Mutational analysis of an antibody Fv designed against a thioredoxin family protein

The target is a thioredoxin family protein from the Terrabacteria group: MKKLMLGLAGVFALSGAFAQDTMMKSGYVEYSQKAFDSAVKMKRVLFFAASWCPSCRGADKDINSKLKTIPENLVIFKTDYDSQTALKTKYGITSQHTFVYVDAKGAALKKWSGGGLAEIVKAVDSMK

Starting Fv (chains numbered sequentially; heavy residues marked H:, light residues L:, target residues unprefixed): VH: EVQLQQSGPELVKPGASVKISCKASGYTFTDYAMHWVKQSHGKSLEWVGYTLAKYDITGYNQKFKSKATLTLDNSSRTAYMELRSLTSEDSAVYYCVRFDDSNSYKGFDYWGQGTTLTVSS VL: DIKMTQSPSSMYASLGERVTITCKASQGVSSVVSWFQQKPGKSPKTLIYRTSNLADGVPSRFSGSGSGQDYSLTISSLEYEDMGIYYCLQISVDTDTFGAGTKLELK

All structures are computed rather than measured, and each mutation's effect is inferred from the predicted interface.

The first trial combines H:D56G+H:Y105W, which, as far as binding goes, is predicted to be detrimental. In the starting design, the H:D56 backbone in CDR-H2 hydrogen-bonds to K61, and H:Y105 in CDR-H3 rests against W52 and Q96. The variant cannot be placed reliably, and neither mutation can be blamed individually.

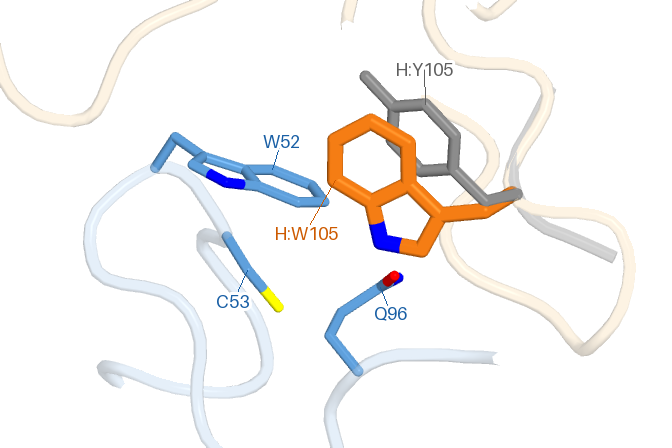
H:Y105W overlaid on the earlier pose, with the old side chain gray, the new one orange and target residues W52, C53 and Q96 blue. The close-ups each come from a single predicted structure, whose polar contacts are dashed; the text follows the consensus of the predictions, so the two can differ.

For L:V93Y in CDR-L3, the takeaway is that predicted binding deteriorates. The valine touches S51 and hydrogen-bonds to R57 through its backbone. With tyrosine the binding geometry is uncertain, so contacts cannot explain the decline.

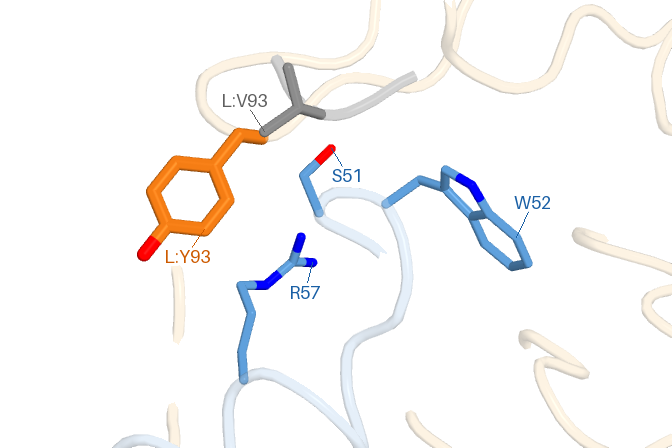
L:V93Y beside target residues S51, W52 and R57.

Benchmarked against the running best, still the starting design, H:Y55S+H:D101T ranks lower for predicted binding. H:Y55 in CDR-H2 lies against S55, G58 and A59, while H:D101 in CDR-H3 contacts C53, P54 and S55 and hydrogen-bonds to S55 and Q96. Losing either the aromatic surface or the carboxylate could matter, but no dependable pose emerges.

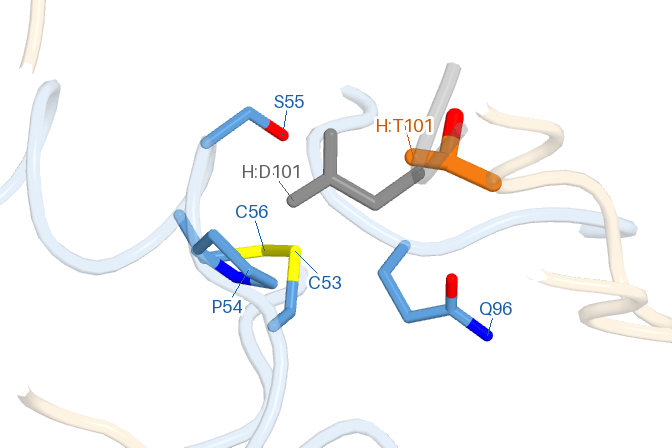
H:D101T with target residues C53 through C56 and Q96.

In this model, H:F99E+L:V93Y appears to leave the Fv far better at binding, and the pair becomes the running best. The pose shifts, with H:E99 in CDR-H3 touching P54 as the phenylalanine did. L:Y93 reaches well beyond the valine, hydrogen-bonding to the backbone of A49, A50 and S51 and lying against R57, D60 and K78. L:R50 gains a salt bridge to D82, while H:Y50 loses its hydrogen bond to R57. Since L:V93Y alone is detrimental, any benefit from the tyrosine seems to depend on the glutamate.

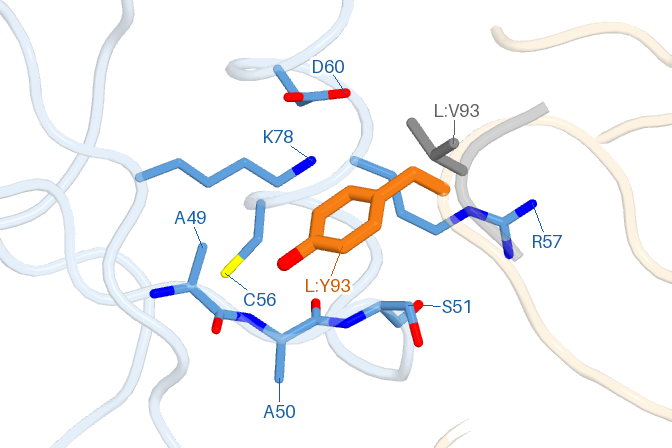
L:V93Y with target residues A49 through S51, R57, D60 and K78, the old binder overlaid on the new pose.

Where binding is concerned, H:Y55W is predicted to be beneficial, and it is carried forward. In the shifted pose the tyrosine contacts only S55, whereas tryptophan also reaches H97 and G114. The larger indole probably helps by spanning the gap between these separate stretches of the target.

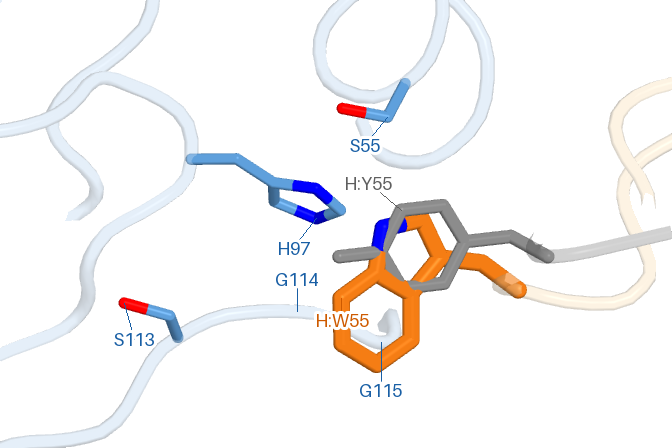
H:Y55W near target residues S55, H97 and G114.

The upshot of H:N103S+L:S92Y is that modelled binding deteriorates sharply. H:N103 in CDR-H3 sits against S95, which the shorter serine only grazes. In CDR-L3, a serine that merely brushes R57 becomes a tyrosine contacting W52 and D82. Elsewhere, H:Y50 loses hydrogen bonds to the P54 and G58 backbone. These losses may outweigh the new aromatic contacts, although the two mutations' effects cannot be separated.

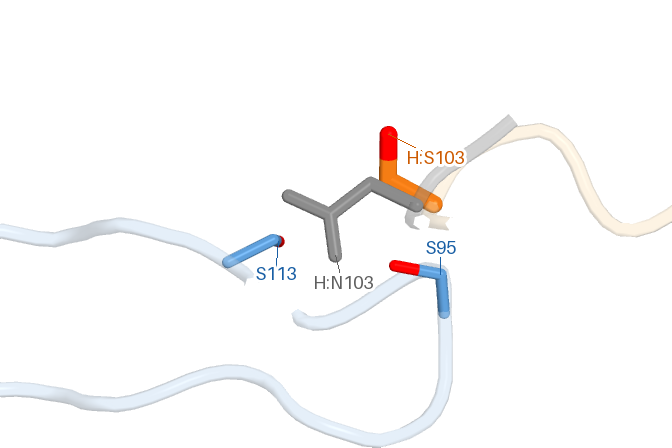
H:N103S with target residues S95 and S113, the old binder overlaid on the new pose.

Compared with the running best, H:D101F ranks lower for computed binding. Phenylalanine keeps the P54 contact and the backbone hydrogen bond to Q96, but gives up the aspartate's hydrogen bonds to S55. That serine lies near the start of a helix, where a carboxylate is typically a good acceptor, a role that a phenyl ring cannot fill.

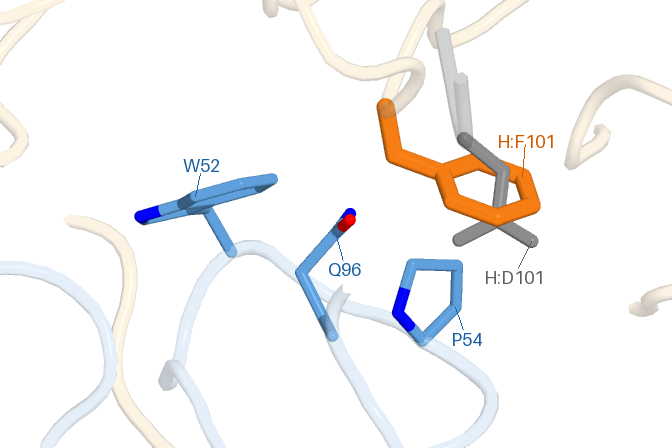
H:D101F with target residues W52, P54 and Q96, the old binder overlaid on the new pose.

As modelled, H:L52Y in CDR-H2 appears to leave the Fv far worse at binding. Leucine touches S55, and tyrosine adds P54. However, H:Y50 loses its hydrogen bonds to the target backbone and H:I57 loses contact with S55, suggesting that the bulkier ring displaces its neighbors.

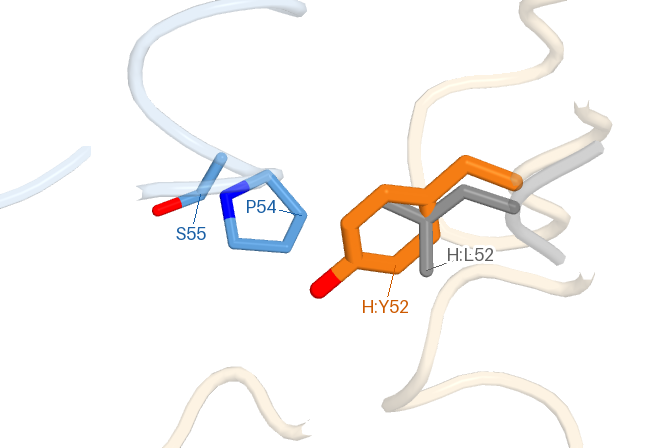
H:L52Y with target residues P54 and S55, the old binder overlaid on the new pose.

In terms of predicted binding, H:D101P is strongly detrimental. Proline retains the contacts with P54 and Q96 but, like phenylalanine, forfeits the hydrogen bonds to S55. The adjacent H:S102 also loses its backbone hydrogen bond to Q96, so proline's rigidity may add a cost in loop shape.

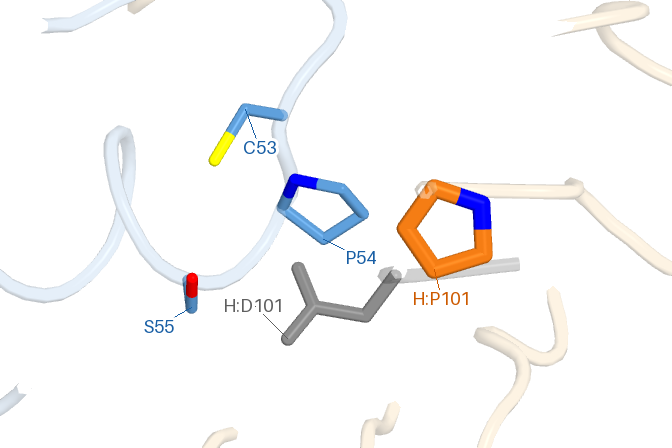
H:D101P beside target residues C53, P54 and S55.

The takeaway for H:I57W in CDR-H2 is that predicted binding improves, and the mutation joins the running best. Isoleucine contacts S55 and G58; tryptophan keeps both and extends to A59, D62, H97, G115 and G116. Glycines leave backbone exposed, which plausibly suits a broad, flat ring. H:Y50 loses its hydrogen bonds to the target backbone here too, so that loss alone is unlikely to explain the earlier declines.

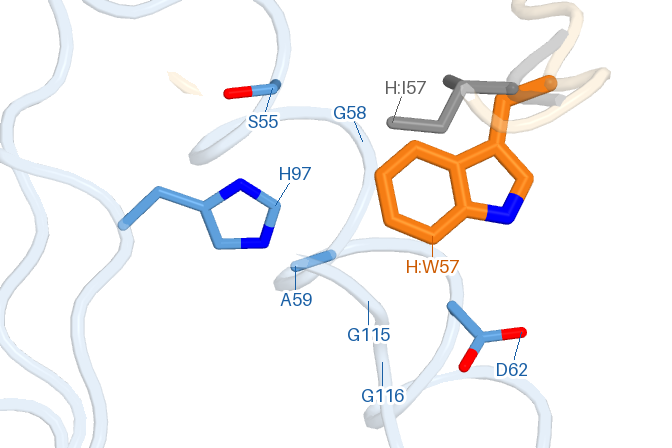
H:I57W among target residues S55, G58, A59, D62, H97, G115 and G116.

Set against this new running best, H:W57D ranks far lower for predicted binding. The variant has no trustworthy pose. Aspartate presumably cannot cover the patch that the indole occupies, and its charge may be unwelcome near D62.

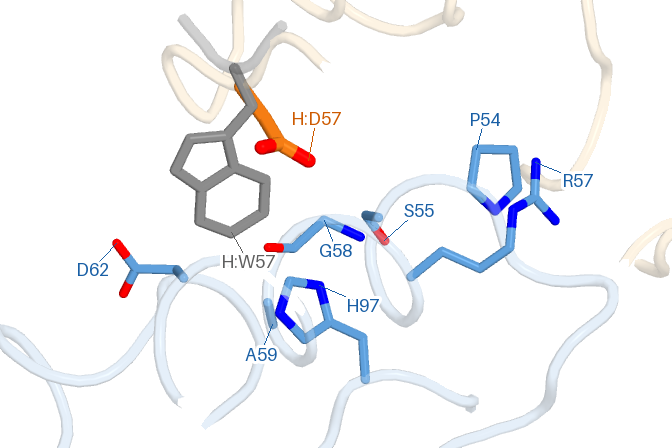
H:W57D overlaid on the earlier pose, near target residues S55, G58, A59, D62 and H97.

In the model, the reversion H:E99F appears to make the Fv much worse at binding. In the running best, H:E99 touches P54 and forms a salt bridge with R57. Phenylalanine contacts W52 and P54 but cannot pair with the arginine, and both CDR-H2 tryptophans lose some contacts. This trial isolates the glutamate's contribution and suggests that charge pairing matters more here than added hydrophobic surface.

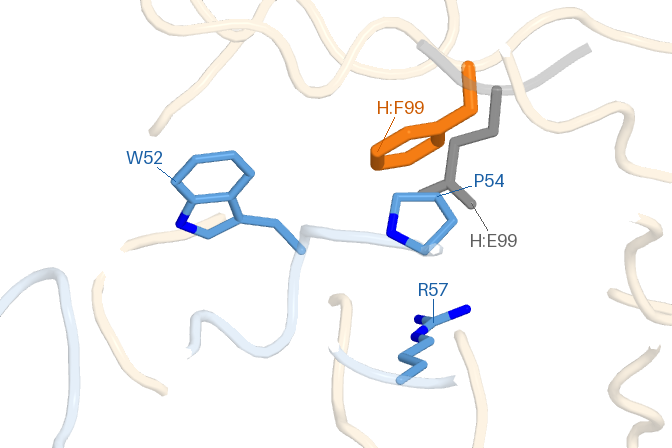
H:E99F beside target residues W52, P54 and R57.

As far as binding goes, H:Y105V is expected to be detrimental. Valine still touches W52, but the hydrogen bond from H:S102 to Q96 and the salt bridge from L:R50 to D82 disappear. The tyrosine may therefore help to position the residues around it.

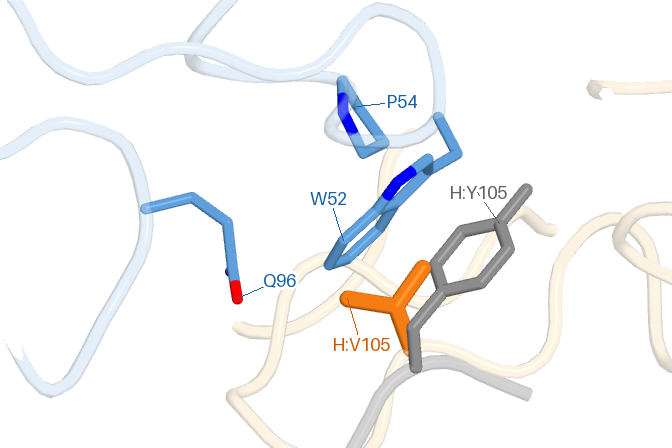
H:Y105V with target residues W52, P54 and Q96.

For H:S102L in CDR-H3, the conclusion is that computed binding weakens. Serine and leucine make the same backbone hydrogen bond to Q96, so the contacts do not account for the difference.

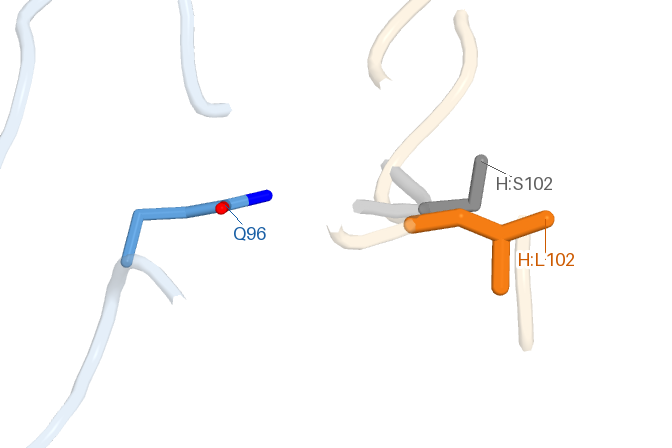
H:S102L next to target residue Q96.

Benchmarked against the running best, H:E99L+L:Y93A ranks far lower for modelled binding. Leucine removes the charge that pairs with R57. Alanine removes the tyrosine that hydrogen-bonds to the S51 backbone and lies against R57, D60 and K78. No reliable pose results, and the loss cannot be apportioned between the mutations.

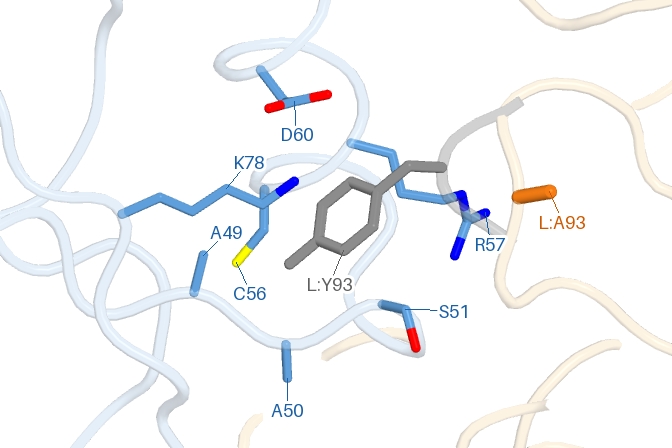
L:Y93A overlaid on the earlier pose, near target residues S51, R57, D60 and K78.

The best design overall carries H:Y55W+H:I57W+H:F99E+L:V93Y. Its interface is modelled with confidence, and it is predicted to bind far better than the starting Fv.

Final sequence: VH: EVQLQQSGPELVKPGASVKISCKASGYTFTDYAMHWVKQSHGKSLEWVGYTLAKWDWTGYNQKFKSKATLTLDNSSRTAYMELRSLTSEDSAVYYCVREDDSNSYKGFDYWGQGTTLTVSS VL: DIKMTQSPSSMYASLGERVTITCKASQGVSSVVSWFQQKPGKSPKTLIYRTSNLADGVPSRFSGSGSGQDYSLTISSLEYEDMGIYYCLQISYDTDTFGAGTKLELK

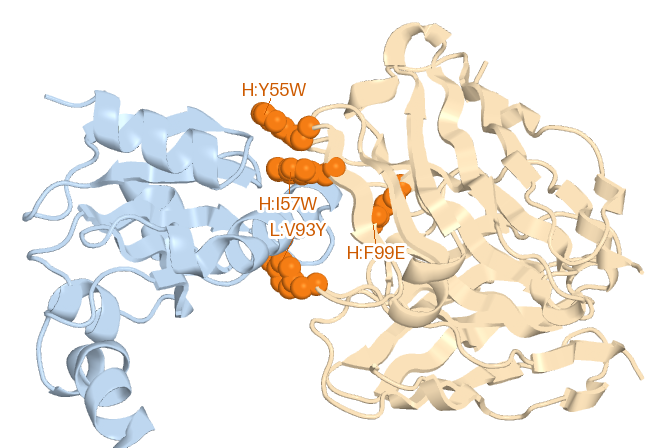
The final complex, with the target pale blue, the binder pale orange and side chains that differ from the start as orange spheres.

Against this target, the predictions favor a binder that surrounds the segment from S51 to G58 with well-placed acidic and aromatic side chains. Glutamate at H:99 pairs with R57, and aspartate at H:101 hydrogen-bonds to S55. Tryptophans at H:55 and H:57 cover H97 and the glycines G114 through G116. Tyrosine at L:93 reaches S51, R57, D60 and K78, but is favored only in the company of H:E99. Near W52, the predictions favor keeping H:Y105, along with the salt bridge from L:R50 to D82.

They disfavor replacing either acid with a nonpolar residue, placing aspartate at H:57, shrinking H:Y105 to valine, and enlarging H:L52 to tyrosine or H:S102 to leucine. Added bulk appears most useful where it reaches the glycine-rich surface beside H97.